The target is a MerR family transcriptional regulator from Bacteroidota, possibly just one domain of the protein. The site is mostly helical, mixing greasy and charged side chains, with a short strand and the N-terminal tail alongside.

Target sequence: MRDRVLVSVNEIMIHHQLDDTFINQVENYQLVSFVIKNSQKFIIADEMPRMEKIIRLHYDLDINMEGIEVIKNMLDRMEALQDEVRKLQNRLNIYE

Starting nanobody: QVKLQESGGGLVQPGESLTLSCAVSVRGLSIYPMGWYRQAPGKQREMVASIYDSGFTLYLDSVKGRFTVSRDNTKNTVKLQMNSLKPEDTAIYYCNALIEDFDIYDDYWGQGTQVTVSS

Predicted starting complex, target first:
């Protein structure tokens, strides 16, 4: 749905007043996936909610990138568990 | 229960303007982008404009500079101001909201409102 829309990293940086150091750290910790097109960085629009969450964690809550990586891993695990719950609920609905 | 209700569509002449409005009924959940998609007959649904609670916006290239998306976070409403309308803008316009529950995002859609720009 949103996975074909590219969002300019420069526009995100201007809107949120971010610097290159922050963007490099997000890339180095692989917190979101970047796409290079015409020598410019983009992210897929599906990554925007995660990017905006990372921005809030870092700038509003003063969490460093190591802490954000831990939070990302915990959220990824929670999503996997929620997906498993959905699968189990779908199986129950079939038998009802 | 999540409900999206569009309004503001209609028939207009080329170069005229319309304003679409959408209200999102939800409590206790975060709404990440709100926005507008459109679908013309025989075409796939495409993103027209999206706006995040931070105010960050995205636009389809062909509408950039003509359309403006805005939102009221206290009322959970999103509006699309469509200026300089062209016949190729004719489509059903759908309100969309991406709603988060514990880092899981689900898309919700309105029923659509017809926008017709006469040729």
């Amino acid at each position: 749905m949103r996975d074909r829309v590219l969002v300019s990293v420069n526009e995100i940086m201007i809107h949120h007043q971010l610097d290159d150091t922050f963007i490099n750290q997000v890339e180095n910790y692989q917190l979101v996936s970047f796409v290079i097109k015409n020598s410019q960085k983009f992210i897929i629009a599906d990554e925007m909610p995660r990017m905006e969450k990372i921005i809030r964690l870092h700038y509003d809550l003063d969490i460093n990138m190591e802490g954000i990586e831990v939070i990302k891993n915990m959220l990824d695990r929670m999503e996997a568990l929620q997906d498993e719950v959905r699968k189990l609920q779908n199986r129950l609905n079939i038998y009802e | 229960q999540v409900k999206l209700q569009e309004s503001g569509g209609g028939l207009v002449q080329p170069g005229e303007s319309l304003t679409l409005s959408c209200a999102v009924s939800v409590r206790g959940l975060s709404i990440y982008p709100m926005g507008w998609y459109r679908q013309a007959p025989g075409k796939q649904r495409e993103m027209v404009a999206s706006i995040y609670d931070s105010g960050f916006t995205l636009y389809l290239d062909s509408v950039k500079g003509r359309f403006t998306v805005s939102r009221d976070n206290t009322k959970n409403t999103v509006k699309l101001q469509m200026n300089s309308l062209k016949p190729e803008d004719t489509a059903i316009y759908y309100c969309n909201a991406l709603i988060e529950d514990f880092d899981i995002y689900d898309d919700y859609w309105g029923q659509g409102t017809q926008v017709t720009v006469s040729s």

Residues are numbered sequentially along each chain, not by an antibody scheme. Every structure here is a prediction, and each effect comes from a computed assessment of the interface rather than an experiment. Each mutant is built on, and compared with, the best design so far: the incumbent.

## Mutant 1: P33Y

The binder's P33, in CDR1, only grazes target R2. With tyrosine there, predicted binding is improved, and the mutant becomes the incumbent. Y33 makes no lasting contact, so the benefit may be indirect: neighboring Y32 gains packing and a hydrogen bond with target M48, plus a hydrogen bond to target E52.

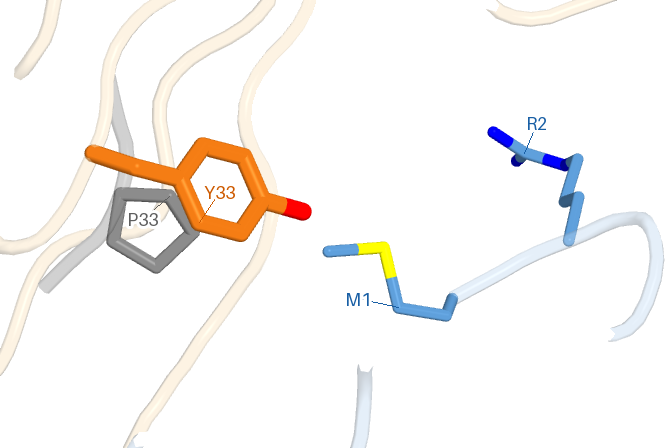
P33Y near target M1 and R2, with the old side chain in gray, the new one in orange and target residues in blue. These views use one predicted model apiece and draw its polar contacts as dashes; only those that persist from model to model count as bonds in the text.

## Mutant 2: Y52L

In CDR2, the binder's Y52 rests against target M48. Leucine is expected to reduce affinity sharply. The complex cannot be modelled with confidence, hinting that a greasy side chain alone is not enough.

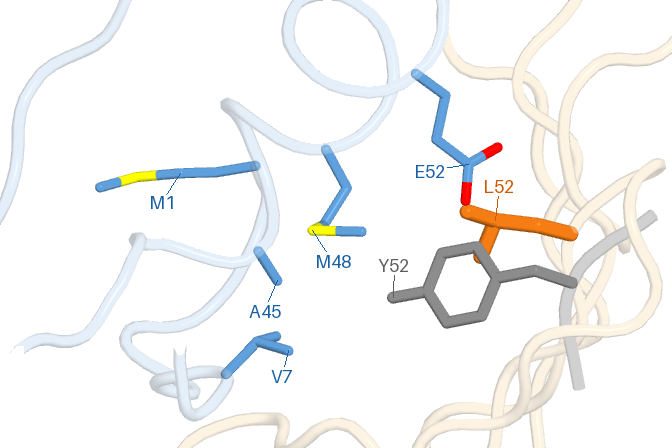
Y52L with target V7, A45 and M48.

## Mutant 3: Y52Q

Glutamine now replaces the same tyrosine beside target M48. Predicted binding is greatly reduced, again without a reliable pose. Perhaps the methionine needs the flat face of a suitably sized ring.

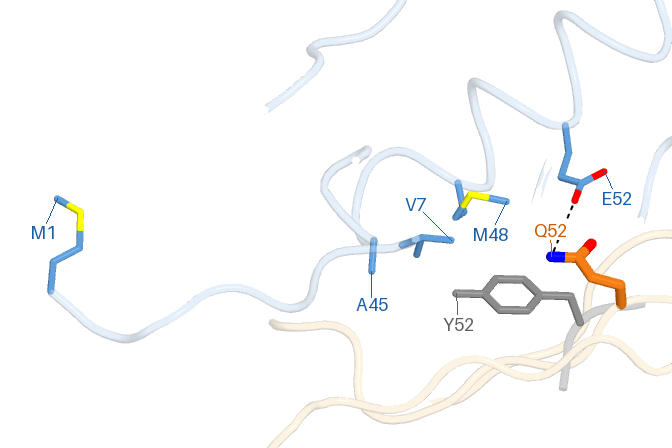
Y52Q with target V7, A45 and M48.

## Mutant 4: Y33W+S54G

The binder's Y33 has no stable partner, while its S54, in CDR2, hydrogen-bonds to target H15 and E52. The pair is expected to reduce affinity. Glycine lacks serine's hydroxyl, but the pose is uncertain and neither replacement can be singled out.

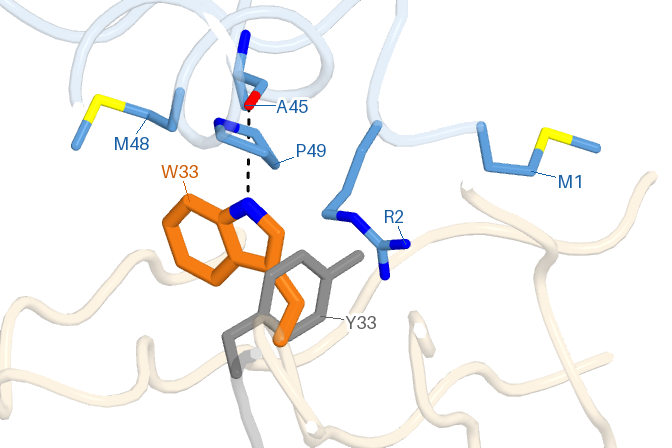
Y33W with target R2, M48 and P49.

## Mutant 5: F56Y

The binder's F56, in CDR2, nestles among target V7, E11, I12, H15 and M48, with a backbone hydrogen bond to H15. Adding a hydroxyl greatly reduces predicted binding. No dependable pose emerges, but this largely greasy pocket may have little tolerance for a polar tip.

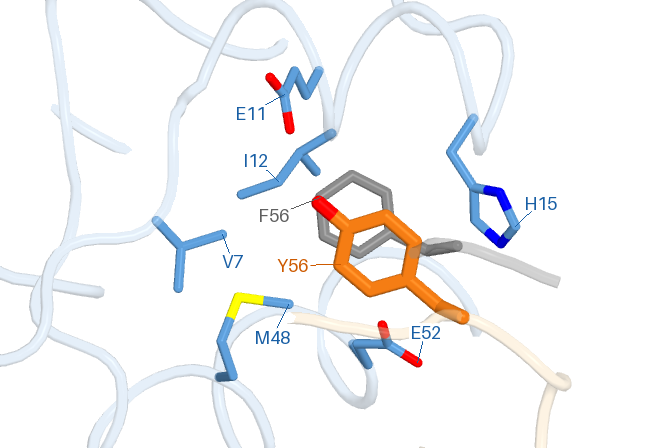
F56Y among target V7, E11, I12, H15 and M48.

## Mutant 6: Y52H+F56A

Both of these binder rings touch target M48, and F56 also fills the adjoining pocket. Predicted binding is heavily reduced, and the binder has no convincing placement. Alanine would probably leave a cavity, though histidine may share the blame.

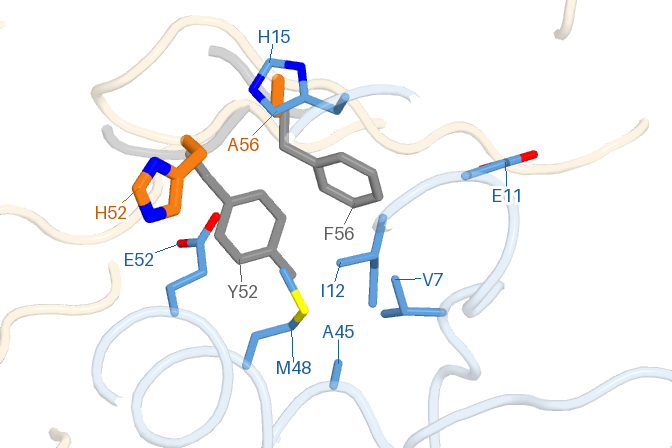
Y52H+F56A laid onto the incumbent's pose, with target V7, I12, H15 and M48.

## Mutant 7: I104R

In CDR3, the binder's I104 leans on target Q82. Arginine is expected to enhance affinity and is carried forward. It forms a salt bridge with target D83 and a hydrogen bond to the backbone of target E79, despite the like charge of target R86 nearby. Binder D103 loses its bridge to target K53. This polar surface may simply be a poor match for isoleucine.

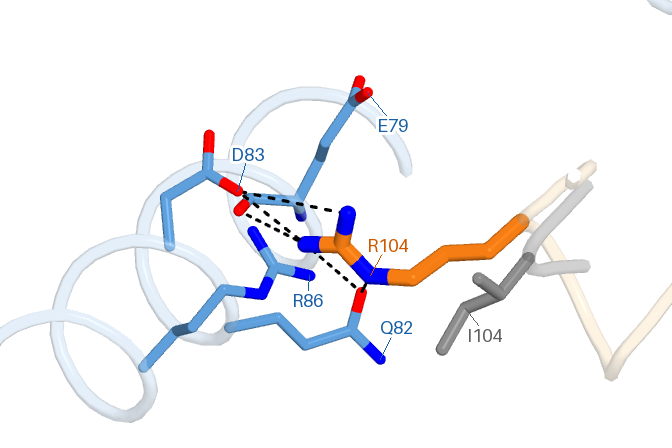
I104R beside target E79, Q82, D83 and R86.

## Mutant 8: Y32V

The binder's Y32, in CDR1, lies against target M48, P49 and E52, hydrogen-bonding to M48 and E52. With valine, predicted binding is essentially unchanged, so the incumbent stays. Only the P49 contact survives, and binder D107 loses its bridge to target R2. New polar links from binder E100 and Y105 to target K53 may compensate.

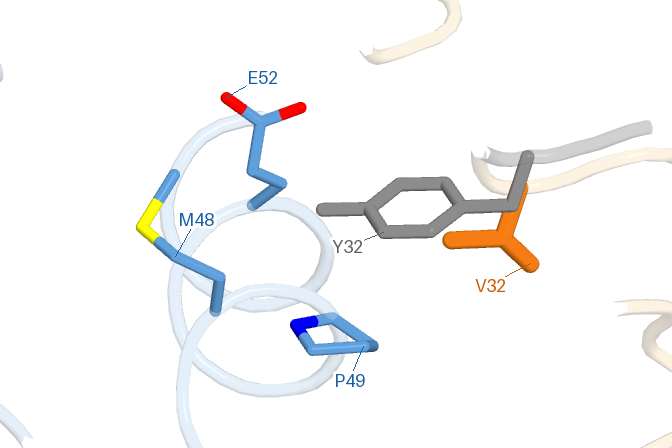
Y32V with target M48, P49 and E52.

## Mutant 9: D107Q

The binder's D107, in CDR3, forms a salt bridge with target R2. Glutamine is expected to reduce affinity. It finds no steady partner, suggesting that the negative charge is useful here.

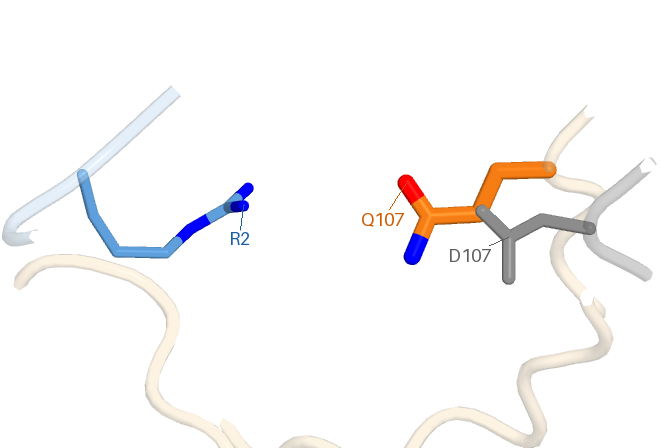
D107Q near target R2.

## Mutant 10: D103V

In the incumbent, CDR3 residue D103 sits against target L75. Predicted binding is improved by valine, which is kept. V103 packs against target M78 and E79 and makes a backbone hydrogen bond to target Q82. Binder D101 and F102 also gain contacts with Q82, and D101 pairs with target R86. Removing a charge beside greasy and acidic residues probably lets the loop settle along this helix.

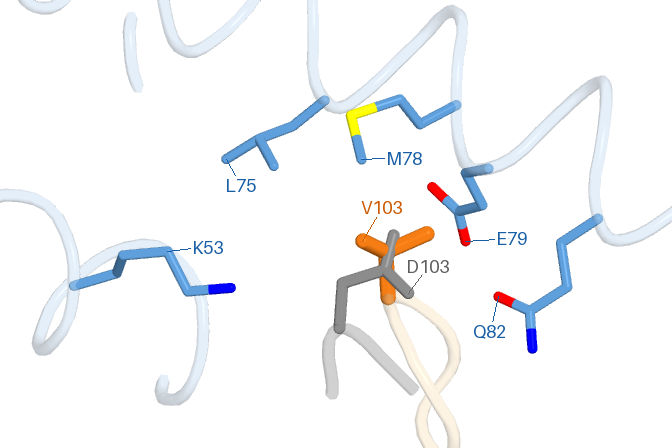
D103V with target L75, M78, E79 and Q82.

## Mutant 11: L58Y

The binder's L58, in CDR2, touches target V7. Tyrosine is expected to enhance affinity and joins the incumbent. It packs along target V7, S8 and E11 and hydrogen-bonds to the backbone of target L6 and S8. A ring with a polar tip seems well suited to this strand's edge.

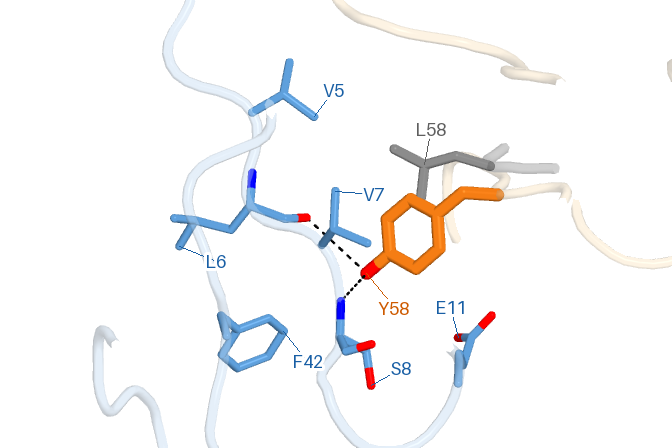
L58Y alongside target L6, V7, S8 and E11.

## Mutant 12: R104A

The binder's R104 now contacts target Q82, D83 and R86, with a salt bridge to D83. Trimming it to alanine leaves predicted binding about the same, and arginine stays. Only the backbone hydrogen bond to Q82 remains. The earlier gain may therefore owe more to removing isoleucine than to adding a charge.

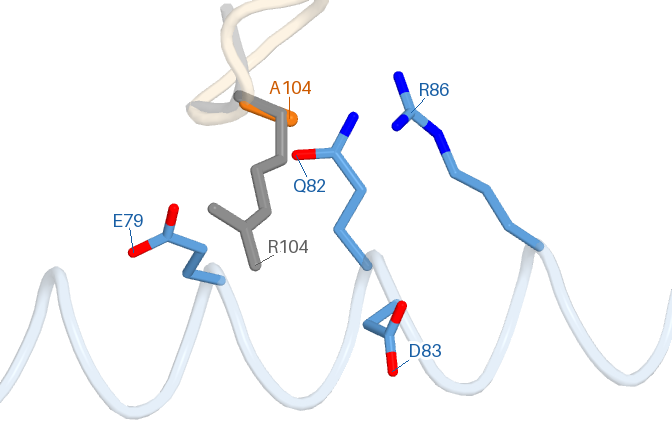
R104A beside target Q82, D83 and R86.

## Mutant 13: Y52W+G55T

In CDR2, Y52 contacts target M48 and G55 brushes target H15. Together the replacements are expected to reduce affinity substantially. W52 reaches target V7 and A45 as well as M48, and T55 still only skims H15. Binder F56, however, loses its packing on target I12 and its backbone bond to H15. Either bulkier residue could be nudging it out of place.

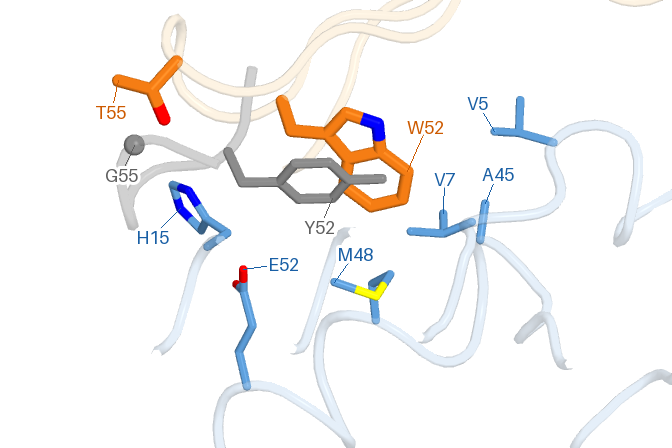
Y52W+G55T with target V7, H15, A45 and M48.

## Mutant 14: Y33P+D53E

The binder's Y33 still lacks a steady contact, and its D53, in CDR2, lies near the like-charged target E52. Predicted binding is improved, and both replacements are kept, undoing the first one. E53 remains near E52 but makes a backbone hydrogen bond to it and a salt bridge with target R56. Binder S54 adds hydrogen bonds to target H15, H16 and E52.

The restored P33 just brushes target P49, while binder Y32 lets go of target M48 and P49. Glutamate's longer reach is a plausible explanation, but it is never tested alone.

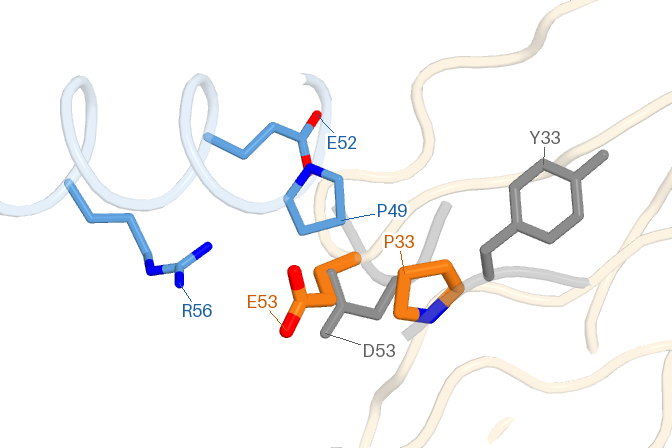
Y33P+D53E with target P49, E52 and R56.

## Mutant 15: F56I

The binder's F56 still occupies the pocket around target V7, I12, H15 and M48. Isoleucine brings a large reduction in predicted binding, with no trustworthy pose. The pocket apparently needs phenylalanine's shape as well as its greasiness.

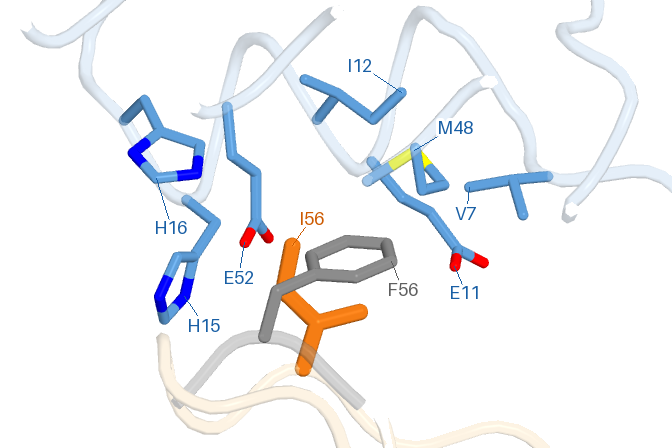
F56I among target V7, I12, H15 and M48.

## Mutant 16: L98N

The binder's L98, in CDR3, lies against target R2. Predicted binding is effectively unchanged with asparagine, and leucine is retained. N98 leaves R2 and only grazes target P49, so the original packing probably contributes little.

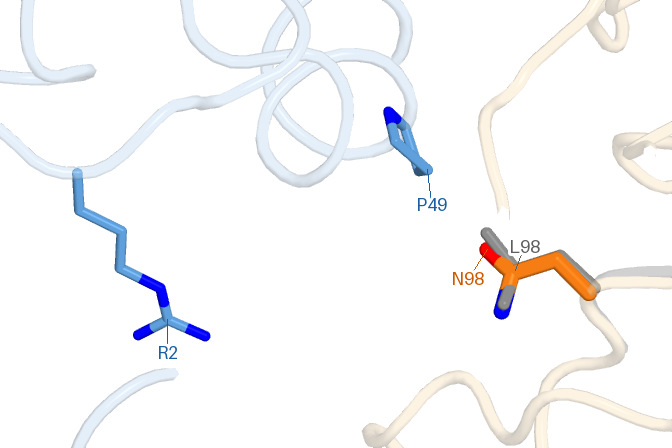
L98N with target R2 and P49.

## Mutant 17: F56Y+R104Y

The binder's F56 fills its pocket, while its R104 now forms salt bridges with target E79 and D83. The two tyrosines are expected to reduce affinity severely. Y56 hydrogen-bonds to target E11 but loses target I12, and framework residue K64 loses its bridge to E11. Y104 trades salt bridges for hydrogen bonds. F56Y is the likelier cause, since it lowers predicted binding on its own.

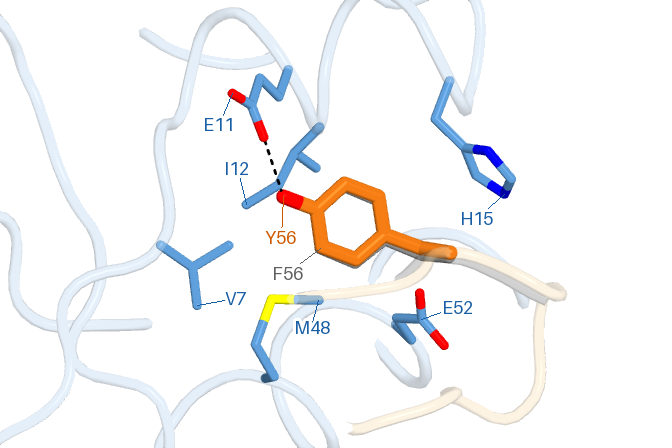
F56Y with target V7, E11, I12, H15 and M48.

## Mutant 18: F56W+F102G

This mutant changes the pocket residue F56 and CDR3's F102, which rests on target M78 and Q82. Predicted binding is much reduced. W56 keeps most pocket contacts but loses target E11 and the backbone bond to target H15, and the bridge from binder K64 to E11 breaks. G102 scarcely reaches Q82. An oversized ring, a missing ring or both could be responsible.

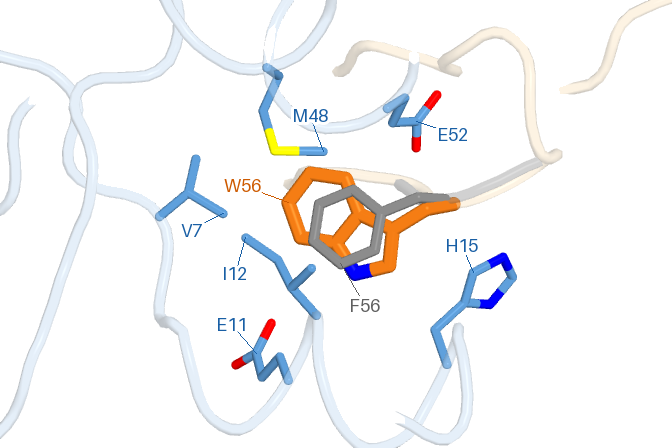
F56W with target V7, E11, I12, H15 and M48.

## Mutant 19: F102Y

Here the binder's F102, against target M78 and Q82, is replaced alone. Tyrosine leaves predicted binding practically unchanged, and the incumbent stands. Y102 keeps Q82 but loses M78, suggesting that this position has some latitude.

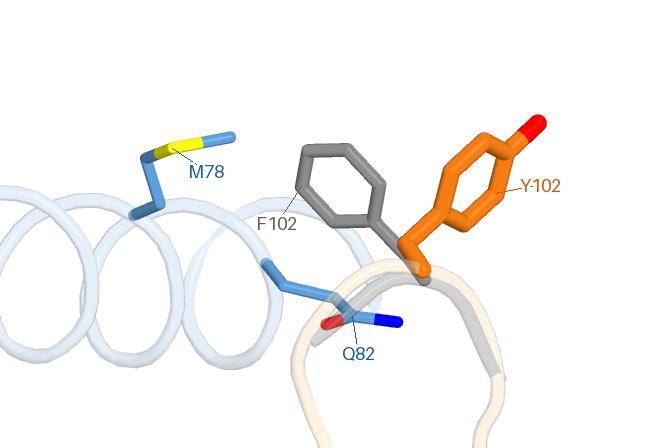
F102Y with target M78 and Q82.

## What this target wants

The best design is mutant 14, which differs from the start by D53E+L58Y+D103V+I104R. Its predicted binding is greatly improved, and its interface is modelled with confidence.

Final sequence: QVKLQESGGGLVQPGESLTLSCAVSVRGLSIYPMGWYRQAPGKQREMVASIYESGFTYYLDSVKGRFTVSRDNTKNTVKLQMNSLKPEDTAIYYCNALIEDFVRYDDYWGQGTQVTVSS

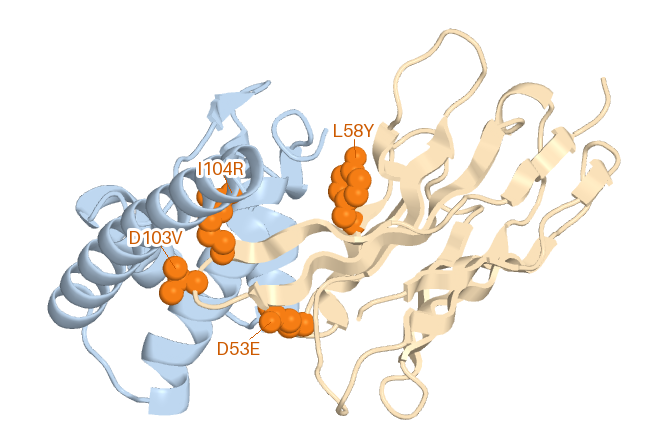
The final complex, with the target in pale blue, the binder in pale orange and side chains that differ from the start as orange spheres.

Above all, the predictions favor two CDR2 rings: F56 in the pocket formed by target V7, E11, I12, H15 and M48, and Y52 against M48. Around them, they favor binder S54 hydrogen-bonding to the target's histidines and, more tentatively, E53 reaching target R56. Tyrosine is preferred to leucine at binder position 58, although in the final model it packs on target V5 instead of making its earlier hydrogen bonds.

In CDR3, the predictions favor a small greasy residue at 103 against target M78 and an acid at 107 facing target R2. Arginine and alanine serve about equally at 104, and binder positions 32, 98 and 102 each tolerate a lone replacement.

The things to avoid are aspartate at binder position 103, isoleucine at 104, a neutral amide at 107 and, most of all, disturbing Y52 or F56. Every mutant that changes either ring, even by a single hydroxyl, is expected to lose substantial affinity.